Student: The target is a YpoC family protein from Neobacillus: MNNRGEAVAAILAEWEGIQKQLAPLFRARDSKNTKKWMERGINLYLQFLYLTNHETYPPINRKRYDQFLFKPVNLEERIEFIKSRPEFYPSYRQLTELMNEQEKQFAKSNIKKKSSRQ

The starting antibody Fv, numbered sequentially along each chain, is: VH: QVKLVQSGAEVKKPGASVKVSCKASGYSITGYIFAWVRQAPGQGLEWIGEIYPASGSINYAQKFQGRATMTADTSTSTVYMELSSLRSEDTAVYYCARINPVTPKNEVWGQGTTVTVSS VL: DIQMTQSPSSLSASVGDRVTITCQASQDISDMLNWYQQKPGKAPKLLIYYADNLDSGVPSRFSGSGSGTDYTFTISSLQPEDIATYYCQQYYSLPATFGGGTKVEIK

Predicted complex (target, then binder):
């Protein structure tokens, strides 16, 4: 597994840990702690997005979401929905979808790396 | 109860160094960015730099590059800023602040540490 | 480095007045701008982030607007407890520079 592949494996393992923390918080309707763990999940997603696009995290110069080459469709609308109501269970489901989609984008980014041989 | 508690006031001579601590209570520091900001008497806010303890990423304003050293100790949930080769112009209140990396904003501030540099 | 030009440097207004403070960035900062309130002897307090979002617990008389290089902070009806210095900060590009501040006083 290369360094980027090891970093992705670490991200996915941490996400699984966050999901385990969130499950009882949603059941308990513990809005305050749910918001905290959801923010950690969003931060982890952003780390994954930047890693996929060969960018440092945290960035020195920020990009708008539409400037990333390897990203889920409608990323800006979806991430802003999650940020606006992080204690909302649909936000958690959306974040879960973003994580899965980003893994597919990571695989795509490895294919694009081969094109640099031209 | 989210708090950042800074070390106490310091009086230093020119040429000395000062190390200010900023202790986070009630959470792990690896989820956040921590900024250091100073304010000279009667003056505005000046950004010194920031540290992301999770990766060890550190960025300094050019003015402080080579004089400022930021570190973090995750086991004690404490971040530090050391400023060397002090001059009278370094007299200021030094603040640490927690930044939400998702929507960068200095959302929690320490109480400030007064550093006085006089001969 | 992105320069933040804040104006006015000070103002004096009556209770109930609408107060407006402006910040101009030396380049487009894509709404990545925060507003802070600082009372004498206290640490700054976040009021507004991402140009127009109120932080939790901040009174609705405070608002932010703007885009690109030009941003505005408004107190719709000035209250005695709003005596403070107000700062903008961009976080589009490091160093995350502050404006020079606006001291707000009651006549």
């Amino acid at each position: 597994m290369n360094n980027r592949g090891e970093a992705v494996a670490a991200i996915l393992a941490e996400w699984e840990g966050i999901q385990k923390q969130l499950a009882p918080l949603f059941r308990a309707r513990d809005s305050k702690n749910t918001k905290k763990w959801m923010e950690r999940g969003i931060n982890l997603y952003l780390q994954f997005l930047y890693l996929t696009n060969h960018e440092t995290y945290p960035p020195i110069n920020r990009k708008r979401y539409d400037q990333f080459l390897f990203k889920p469709v409608n990323l800006e609308e979806r991430i802003e929905f999650i940020k606006s109501r992080p204690e909302f269970y649909p936000s958690y489901r959306q974040l879960t979808e973003l994580m899965n989609e980003q893994e597919k984008q990571f695989a795509k980014s490895n294919i694009k790396k081969k094109s640099s041989r031209q | 109860q989210v708090k950042l508690v800074q070390s106490g006031a310091e009086v230093k001579k020119p040429g000395a160094s000062v190390k200010v601590s900023c202790k986070a209570s009630g959470y792990s520091i690896t989820g956040y960015i921590f900024a250091w900001v100073r304010q000279a008497p009667g003056q505005g806010l000046e950004w010194i730099g920031e540290i992301y303890p999770a990766s060890g990423s550190i960025n300094y304003a050019q003015k402080f590059q080579g004089r400022a050293t930021m570190t973090a100790d995750t086991s004690t949930s404490t971040v530090y800023m050391e400023l060397s080769s002090l001059r009278s112009e370094d007299t200021a209140v030094y603040y640490c602040a927690r930044i939400n990396p998702v929507t960068p904003k200095n959302e929690v501030w320490g109480q400030g540490t007064t550093v006085t540099v006089s001969s | 480095d992105i320069q933040m030009t804040q104006s006015p440097s000070s103002l004096s207004a009556s209770v109930g007045d609408r107060v407006t403070i402006t910040c101009q960035a030396s380049q487009d900062i894509s709404d990545m701008l925060n507003w802070y309130q600082q009372k004498p002897g206290k640490a700054p307090k976040l009021l507004i982030y991402y140009a127009d979002n109120l932080d939790s617990g901040v009174p609705s008389r405070f608002s932010g607007s703007g885009s690109g290089t030009d941003y505005t902070f408004t107190i719709s009806s000035l209250q005695p407890e709003d005596i403070a210095t107000y700062y903008c900060q961009q976080y589009y590009s490091l160093p995350a520079t502050f404006g020079g501040g606006t001291k707000v006083e009651i006549k």

Tutor: All structures and binding outcomes here are computed predictions, not laboratory measurements.

Student: Does P101S in the heavy chain (HC) make the binder–target association less stable?

Tutor: Yes, it is predicted to become far less stable. HC Pro101, in CDR-H3, rests against target Asn43, whereas the serine variant has no reliable placement on the target. Proline restricts the backbone, so its ring may both supply a contact and hold the loop in shape.

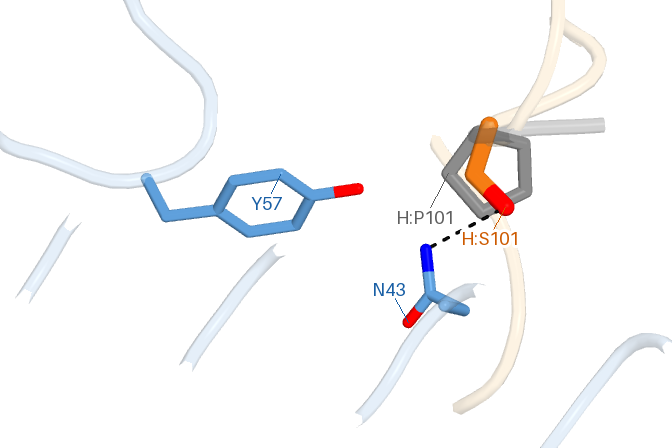
HC P101S beside target Asn43 and Tyr57, with the old side chain gray, the new one orange and target residues blue. Each close-up shows one of several predicted models, with close polar atoms joined by dashes; the text counts only contacts that most of the models share.

Student: Is the HC P104F variant predicted to bind less well than the starting design?

Tutor: Yes, much weaker binding is predicted. HC Pro104, also in CDR-H3, lies against target Arg62. With phenylalanine, the complex cannot be modelled with confidence. The larger ring may not fit, or the loop may need proline's stiffness.

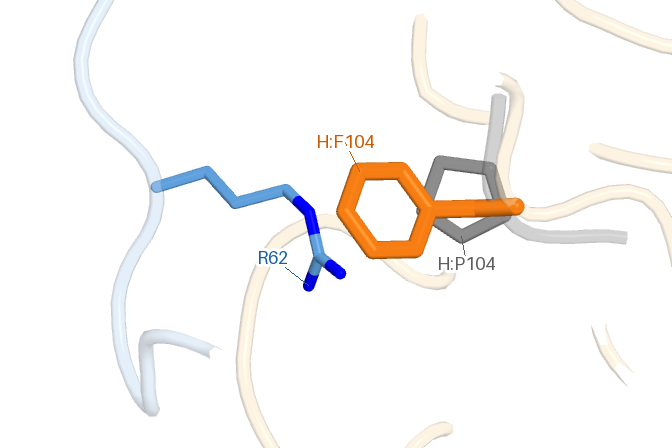
HC P104F near target Arg62, with the variant laid onto the earlier design's pose.

Student: What does L94V in the light chain (LC) do to binding?

Tutor: It weakens predicted binding. LC Leu94, in CDR-L3, packs against target Ile60, and their backbones share a hydrogen bond. Valine keeps both interactions, and LC Ser30 gains contact with target Arg64. However, HC Asn59 loses its packing on target Ile60, and HC Asn100 its hydrogen bond to target Glu39. The shorter side chain may seat the binder less well.

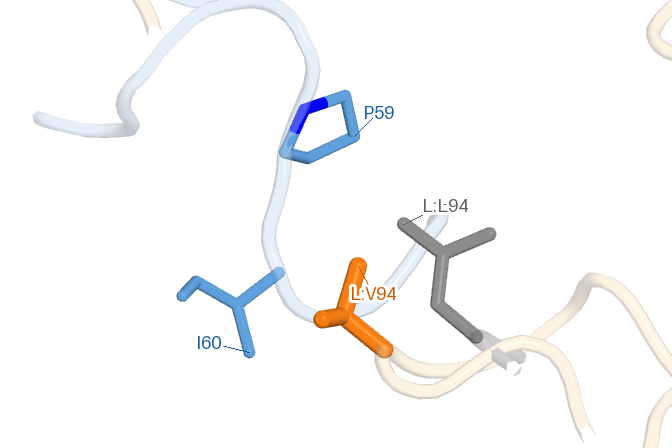
LC L94V with target Pro59 and Ile60.

Student: How would you categorise HC S57A: affinity-enhancing, affinity-reducing or affinity-neutral?

Tutor: Affinity-neutral, by prediction. Serine and alanine at this CDR-H2 position both just graze target Pro58, so the hydroxyl seems dispensable. The hydrogen bond from HC Asn100 to target Glu39 disappears here too, suggesting that it contributes little. The starting sequence remains the working design.

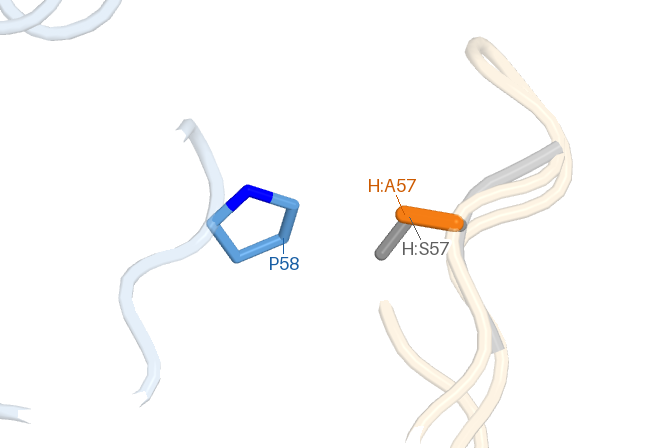
HC S57A next to target Pro58.

Student: Should I expect LC S30D to boost binding?

Tutor: No, expect about the same binding. LC Ser30, in CDR-L1, only brushes target Arg64, while aspartate packs against it and forms a salt bridge. The cost of pulling water away from both charges may cancel the attraction. We keep serine.

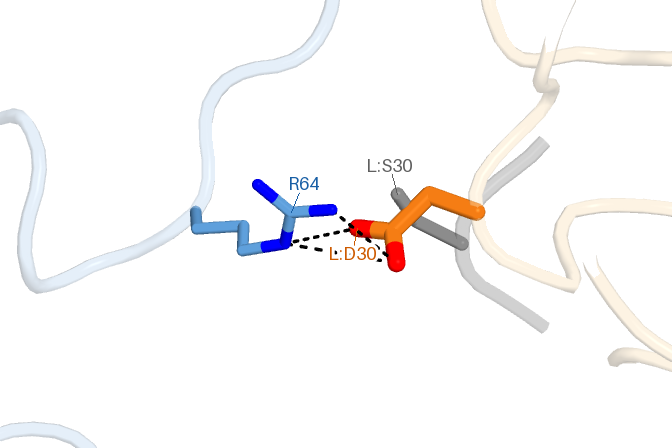
LC S30D and target Arg64.

Student: Does HC Y52N make the association less stable?

Tutor: Yes, the modelled association is much less stable. HC Tyr52, in CDR-H2, hydrogen-bonds to target Asn43 and lies against target Tyr57 and Pro58. The asparagine variant yields no dependable binding arrangement. Asparagine can form hydrogen bonds, but probably lacks the reach and broad aromatic face to serve all three partners.

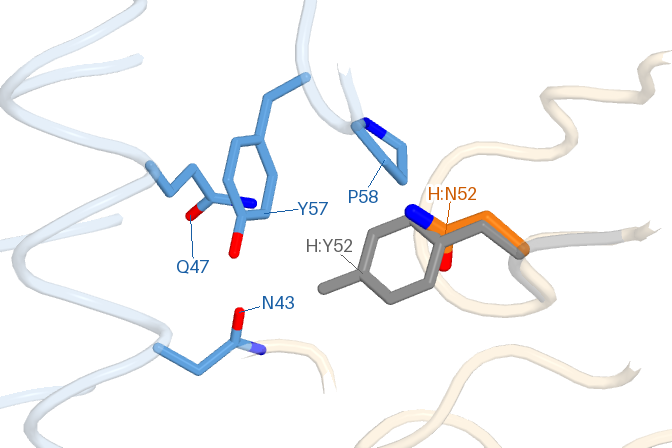
HC Y52N near target Asn43, Gln47, Tyr57 and Pro58, with the variant laid onto the earlier design's pose.

Student: Would LC Y92K be expected to bind less well than the working design?

Tutor: No, better binding is expected. LC Tyr92, in CDR-L3, makes a backbone-to-backbone hydrogen bond with target Arg62. Lysine keeps it and adds another from its side chain to that residue's backbone. This plausibly explains the gain, although HC Asn59 eases away from target Ile60. LC Y92K joins the working design.

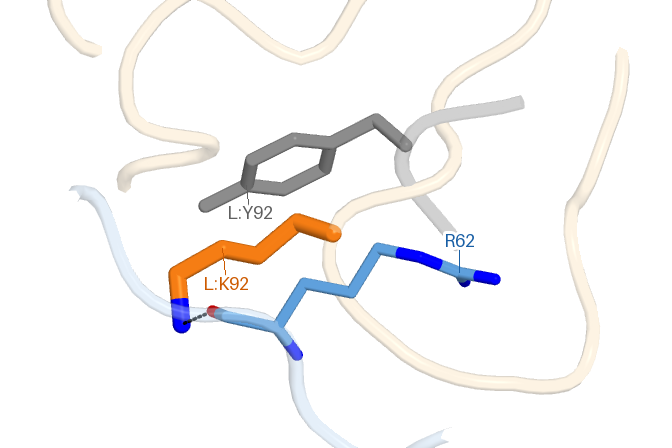
LC Y92K alongside target Arg62.

Student: With LC Lys92 in place, what does LC L94V do?

Tutor: It again weakens predicted binding. Valine retains leucine's backbone hydrogen bond and packing with target Ile60. HC Tyr52 even gains packing and a hydrogen bond with target Gln47, and HC Asn59 bonds to the backbone of target Pro58. These contacts do not explain the decline, but seeing it in both backgrounds suggests that leucine's shape fits better.

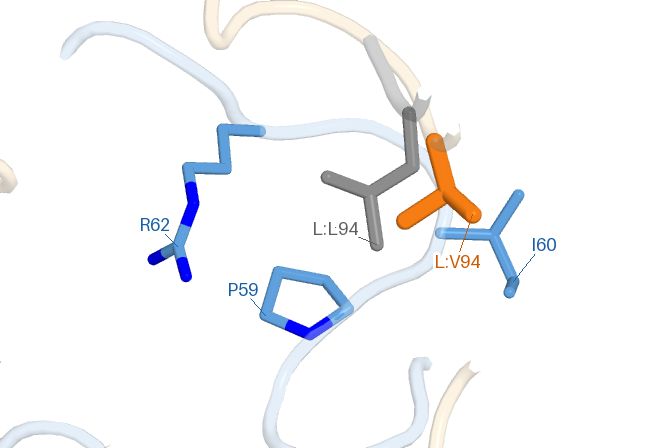
LC L94V with target Pro59, Ile60 and Arg62.

Student: How would you categorise HC Y32W?

Tutor: As strongly affinity-reducing in the prediction. HC Tyr32, in CDR-H1, makes only glancing contact with target Glu39, and tryptophan has no consistent target contact. So small a loss does not account for the result. Perhaps the bulkier ring disturbs the neighbouring binder loops.

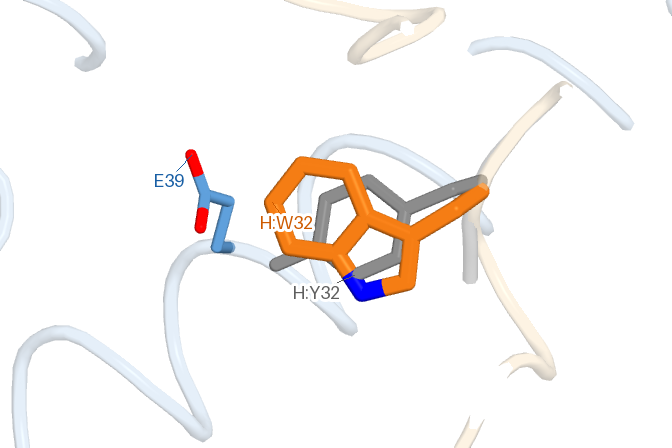
HC Y32W and target Glu39.

Student: Should I expect a boost from LC L94F?

Tutor: No, expect a steep decline. Like leucine, phenylalanine packs on target Ile60 and keeps the backbone hydrogen bond, while HC Tyr52 gains a hydrogen bond to target Gln47. The contacts again leave the loss unexplained. Since smaller valine and larger phenylalanine both fare worse, I infer that this site is selective for size and shape, beyond simply being hydrophobic.

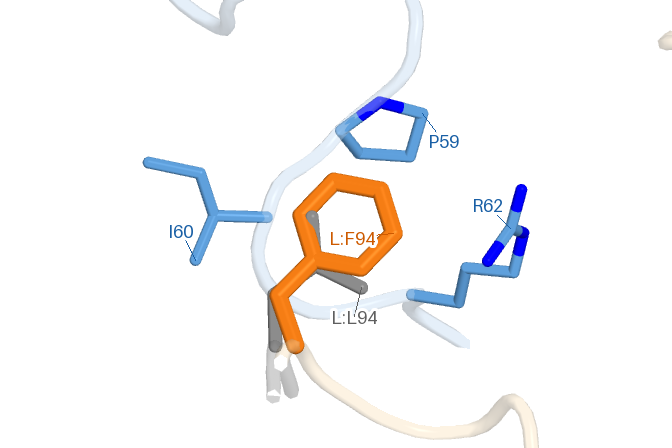
LC L94F with target Pro59, Ile60 and Arg62.

Student: Does LC Y91E destabilise the association?

Tutor: Yes, it is computed to be far less stable. LC Tyr91, in CDR-L3, packs against target Arg62 and hydrogen-bonds to it through its own backbone. With glutamate, the binder adopts a different pose, in which the new residue merely skims target Arg93. An acid might seem a natural partner for arginine, but the aromatic surface appears to matter more here.

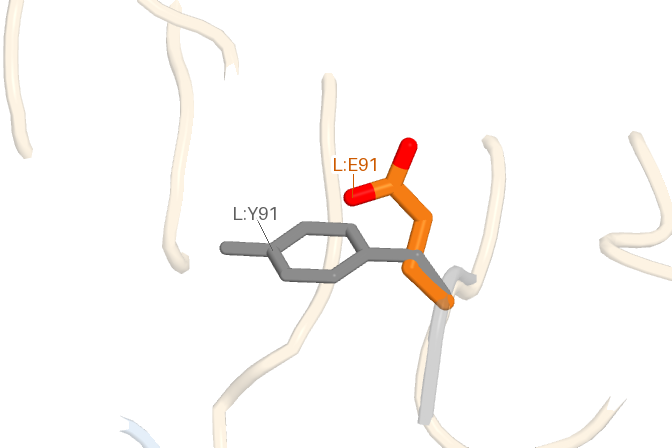
LC Y91E, with the old binder laid onto the new pose and no target residue near enough to draw.

Student: Is weaker binding predicted for HC T103I?

Tutor: Yes, the variant is predicted to bind less well. HC Thr103, in CDR-H3, has no lasting contact with the target, whereas isoleucine packs against target Lys83. That added contact does not explain a loss. Threonine's smaller, polar side chain may better suit the loop's shape or its exposure to water.

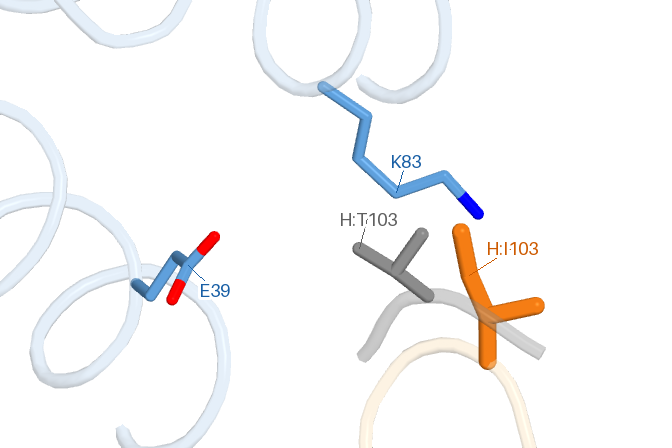
HC T103I with target Glu39 and Lys83.

Student: What does HC N59S do to binding?

Tutor: Nothing notable; predicted binding holds steady. In the working design, HC Asn59 of CDR-H2 is only in light contact with target Ile60, and serine is much the same. Either small polar residue seems acceptable, and asparagine stays.

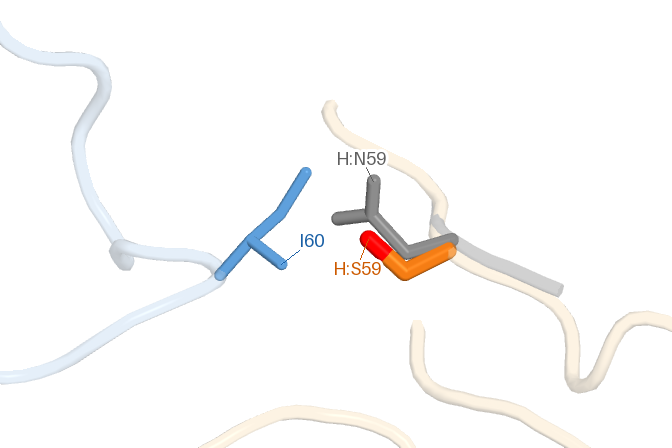
HC N59S beside target Ile60.

Student: Which category does LC Y91D fall into?

Tutor: It is predicted to be sharply affinity-reducing. Tyrosine's packing and backbone hydrogen bond with target Arg62 give way to a complex with no trustworthy pose. Both acids fare badly here, which supports the idea that negative charge cannot replace a ring lying against this arginine.

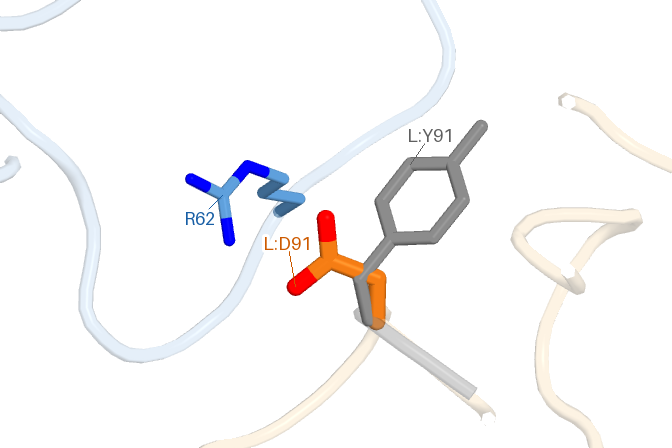
LC Y91D near target Arg62, with the variant laid onto the earlier design's pose.

Student: Should I expect LC Y50R to boost binding?

Tutor: Yes, a boost is predicted. LC Tyr50, in CDR-L2, scarcely reaches target Arg64. Arginine instead forms a salt bridge with target Glu80, and HC Asn59 regains its packing on target Ile60. The new positive charge also sits near target Lys83, but the gains apparently outweigh any repulsion. The working design now carries LC Y50R as well as LC Y92K.

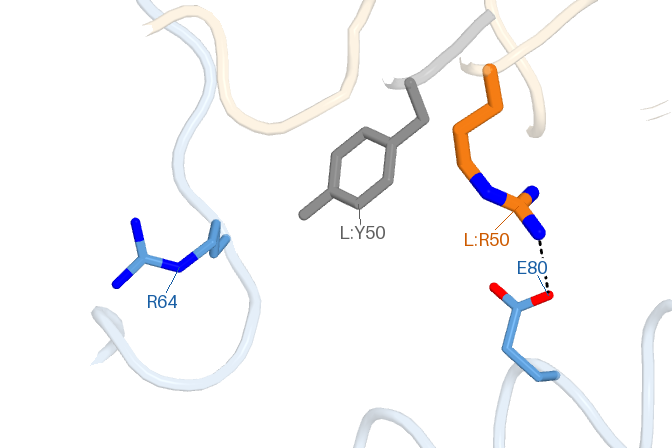
LC Y50R with target Arg64 and Glu80.

Student: Does LC K92L make the association less stable?

Tutor: Yes, its predicted stability falls. Leucine preserves the backbone-to-backbone hydrogen bond with target Arg62, but cannot make lysine's side-chain bond to that backbone. Tyrosine also lacked this bond and also trailed lysine, so it is a likely source of the advantage. Lysine stays.

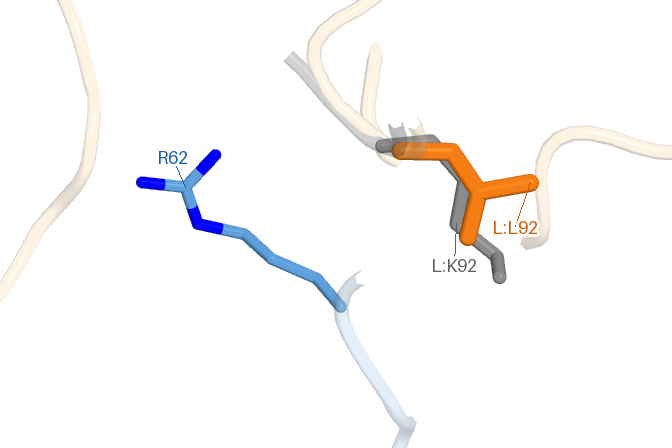
LC K92L alongside target Arg62.

Student: Which design comes out best overall?

Tutor: The one with LC Y50R+Y92K. It is predicted to bind far better than the start, with a confidently modelled interface.

Its sequence is: VH: QVKLVQSGAEVKKPGASVKVSCKASGYSITGYIFAWVRQAPGQGLEWIGEIYPASGSINYAQKFQGRATMTADTSTSTVYMELSSLRSEDTAVYYCARINPVTPKNEVWGQGTTVTVSS VL: DIQMTQSPSSLSASVGDRVTITCQASQDISDMLNWYQQKPGKAPKLLIYRADNLDSGVPSRFSGSGSGTDYTFTISSLQPEDIATYYCQQYKSLPATFGGGTKVEIK

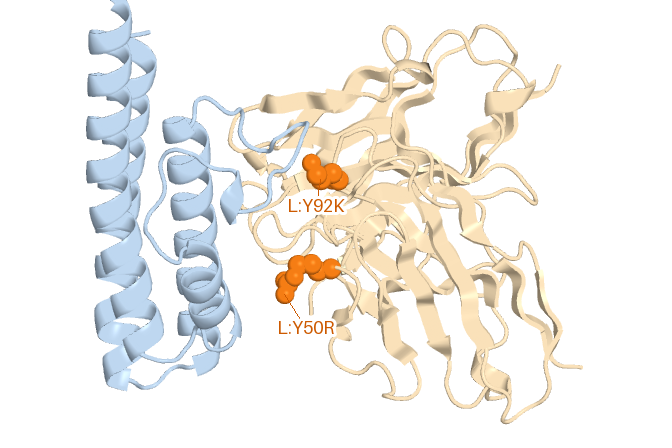
The whole final complex, with the target pale blue, the binder pale orange and the changed side chains, LC Arg50 and Lys92, as orange spheres.

Student: What does this target want from a binder?

Tutor: The predictions favor a close fit along the target loop from Tyr57 to Arg64. LC residues 91, 92 and 94 grip it through backbone hydrogen bonds, yet their side chains matter too: tyrosine at 91 against target Arg62, lysine at 92 donating a bond to that residue's backbone, and leucine at 94 against target Ile60. HC Tyr52 offers an aromatic ring to target Tyr57 and Pro58 while bonding to target Asn43.

They also favor prolines at HC 101 and 104, against target Asn43 and Arg62 respectively. Between them, HC Val102 contacts target Ile42, Asn43 and Lys83, although it is untested by substitution. On the target's helical surface, Glu80 is well matched by arginine at LC 50.

HC 57, HC 59 and LC 30 tolerate the modest changes tried, without gain. The predictions argue against replacing those prolines, shortening HC Tyr52, putting acids at LC 91, resizing LC Leu94, or adding bulk at HC 32 or HC 103. An extra contact, even a salt bridge, does not by itself mean better predicted binding.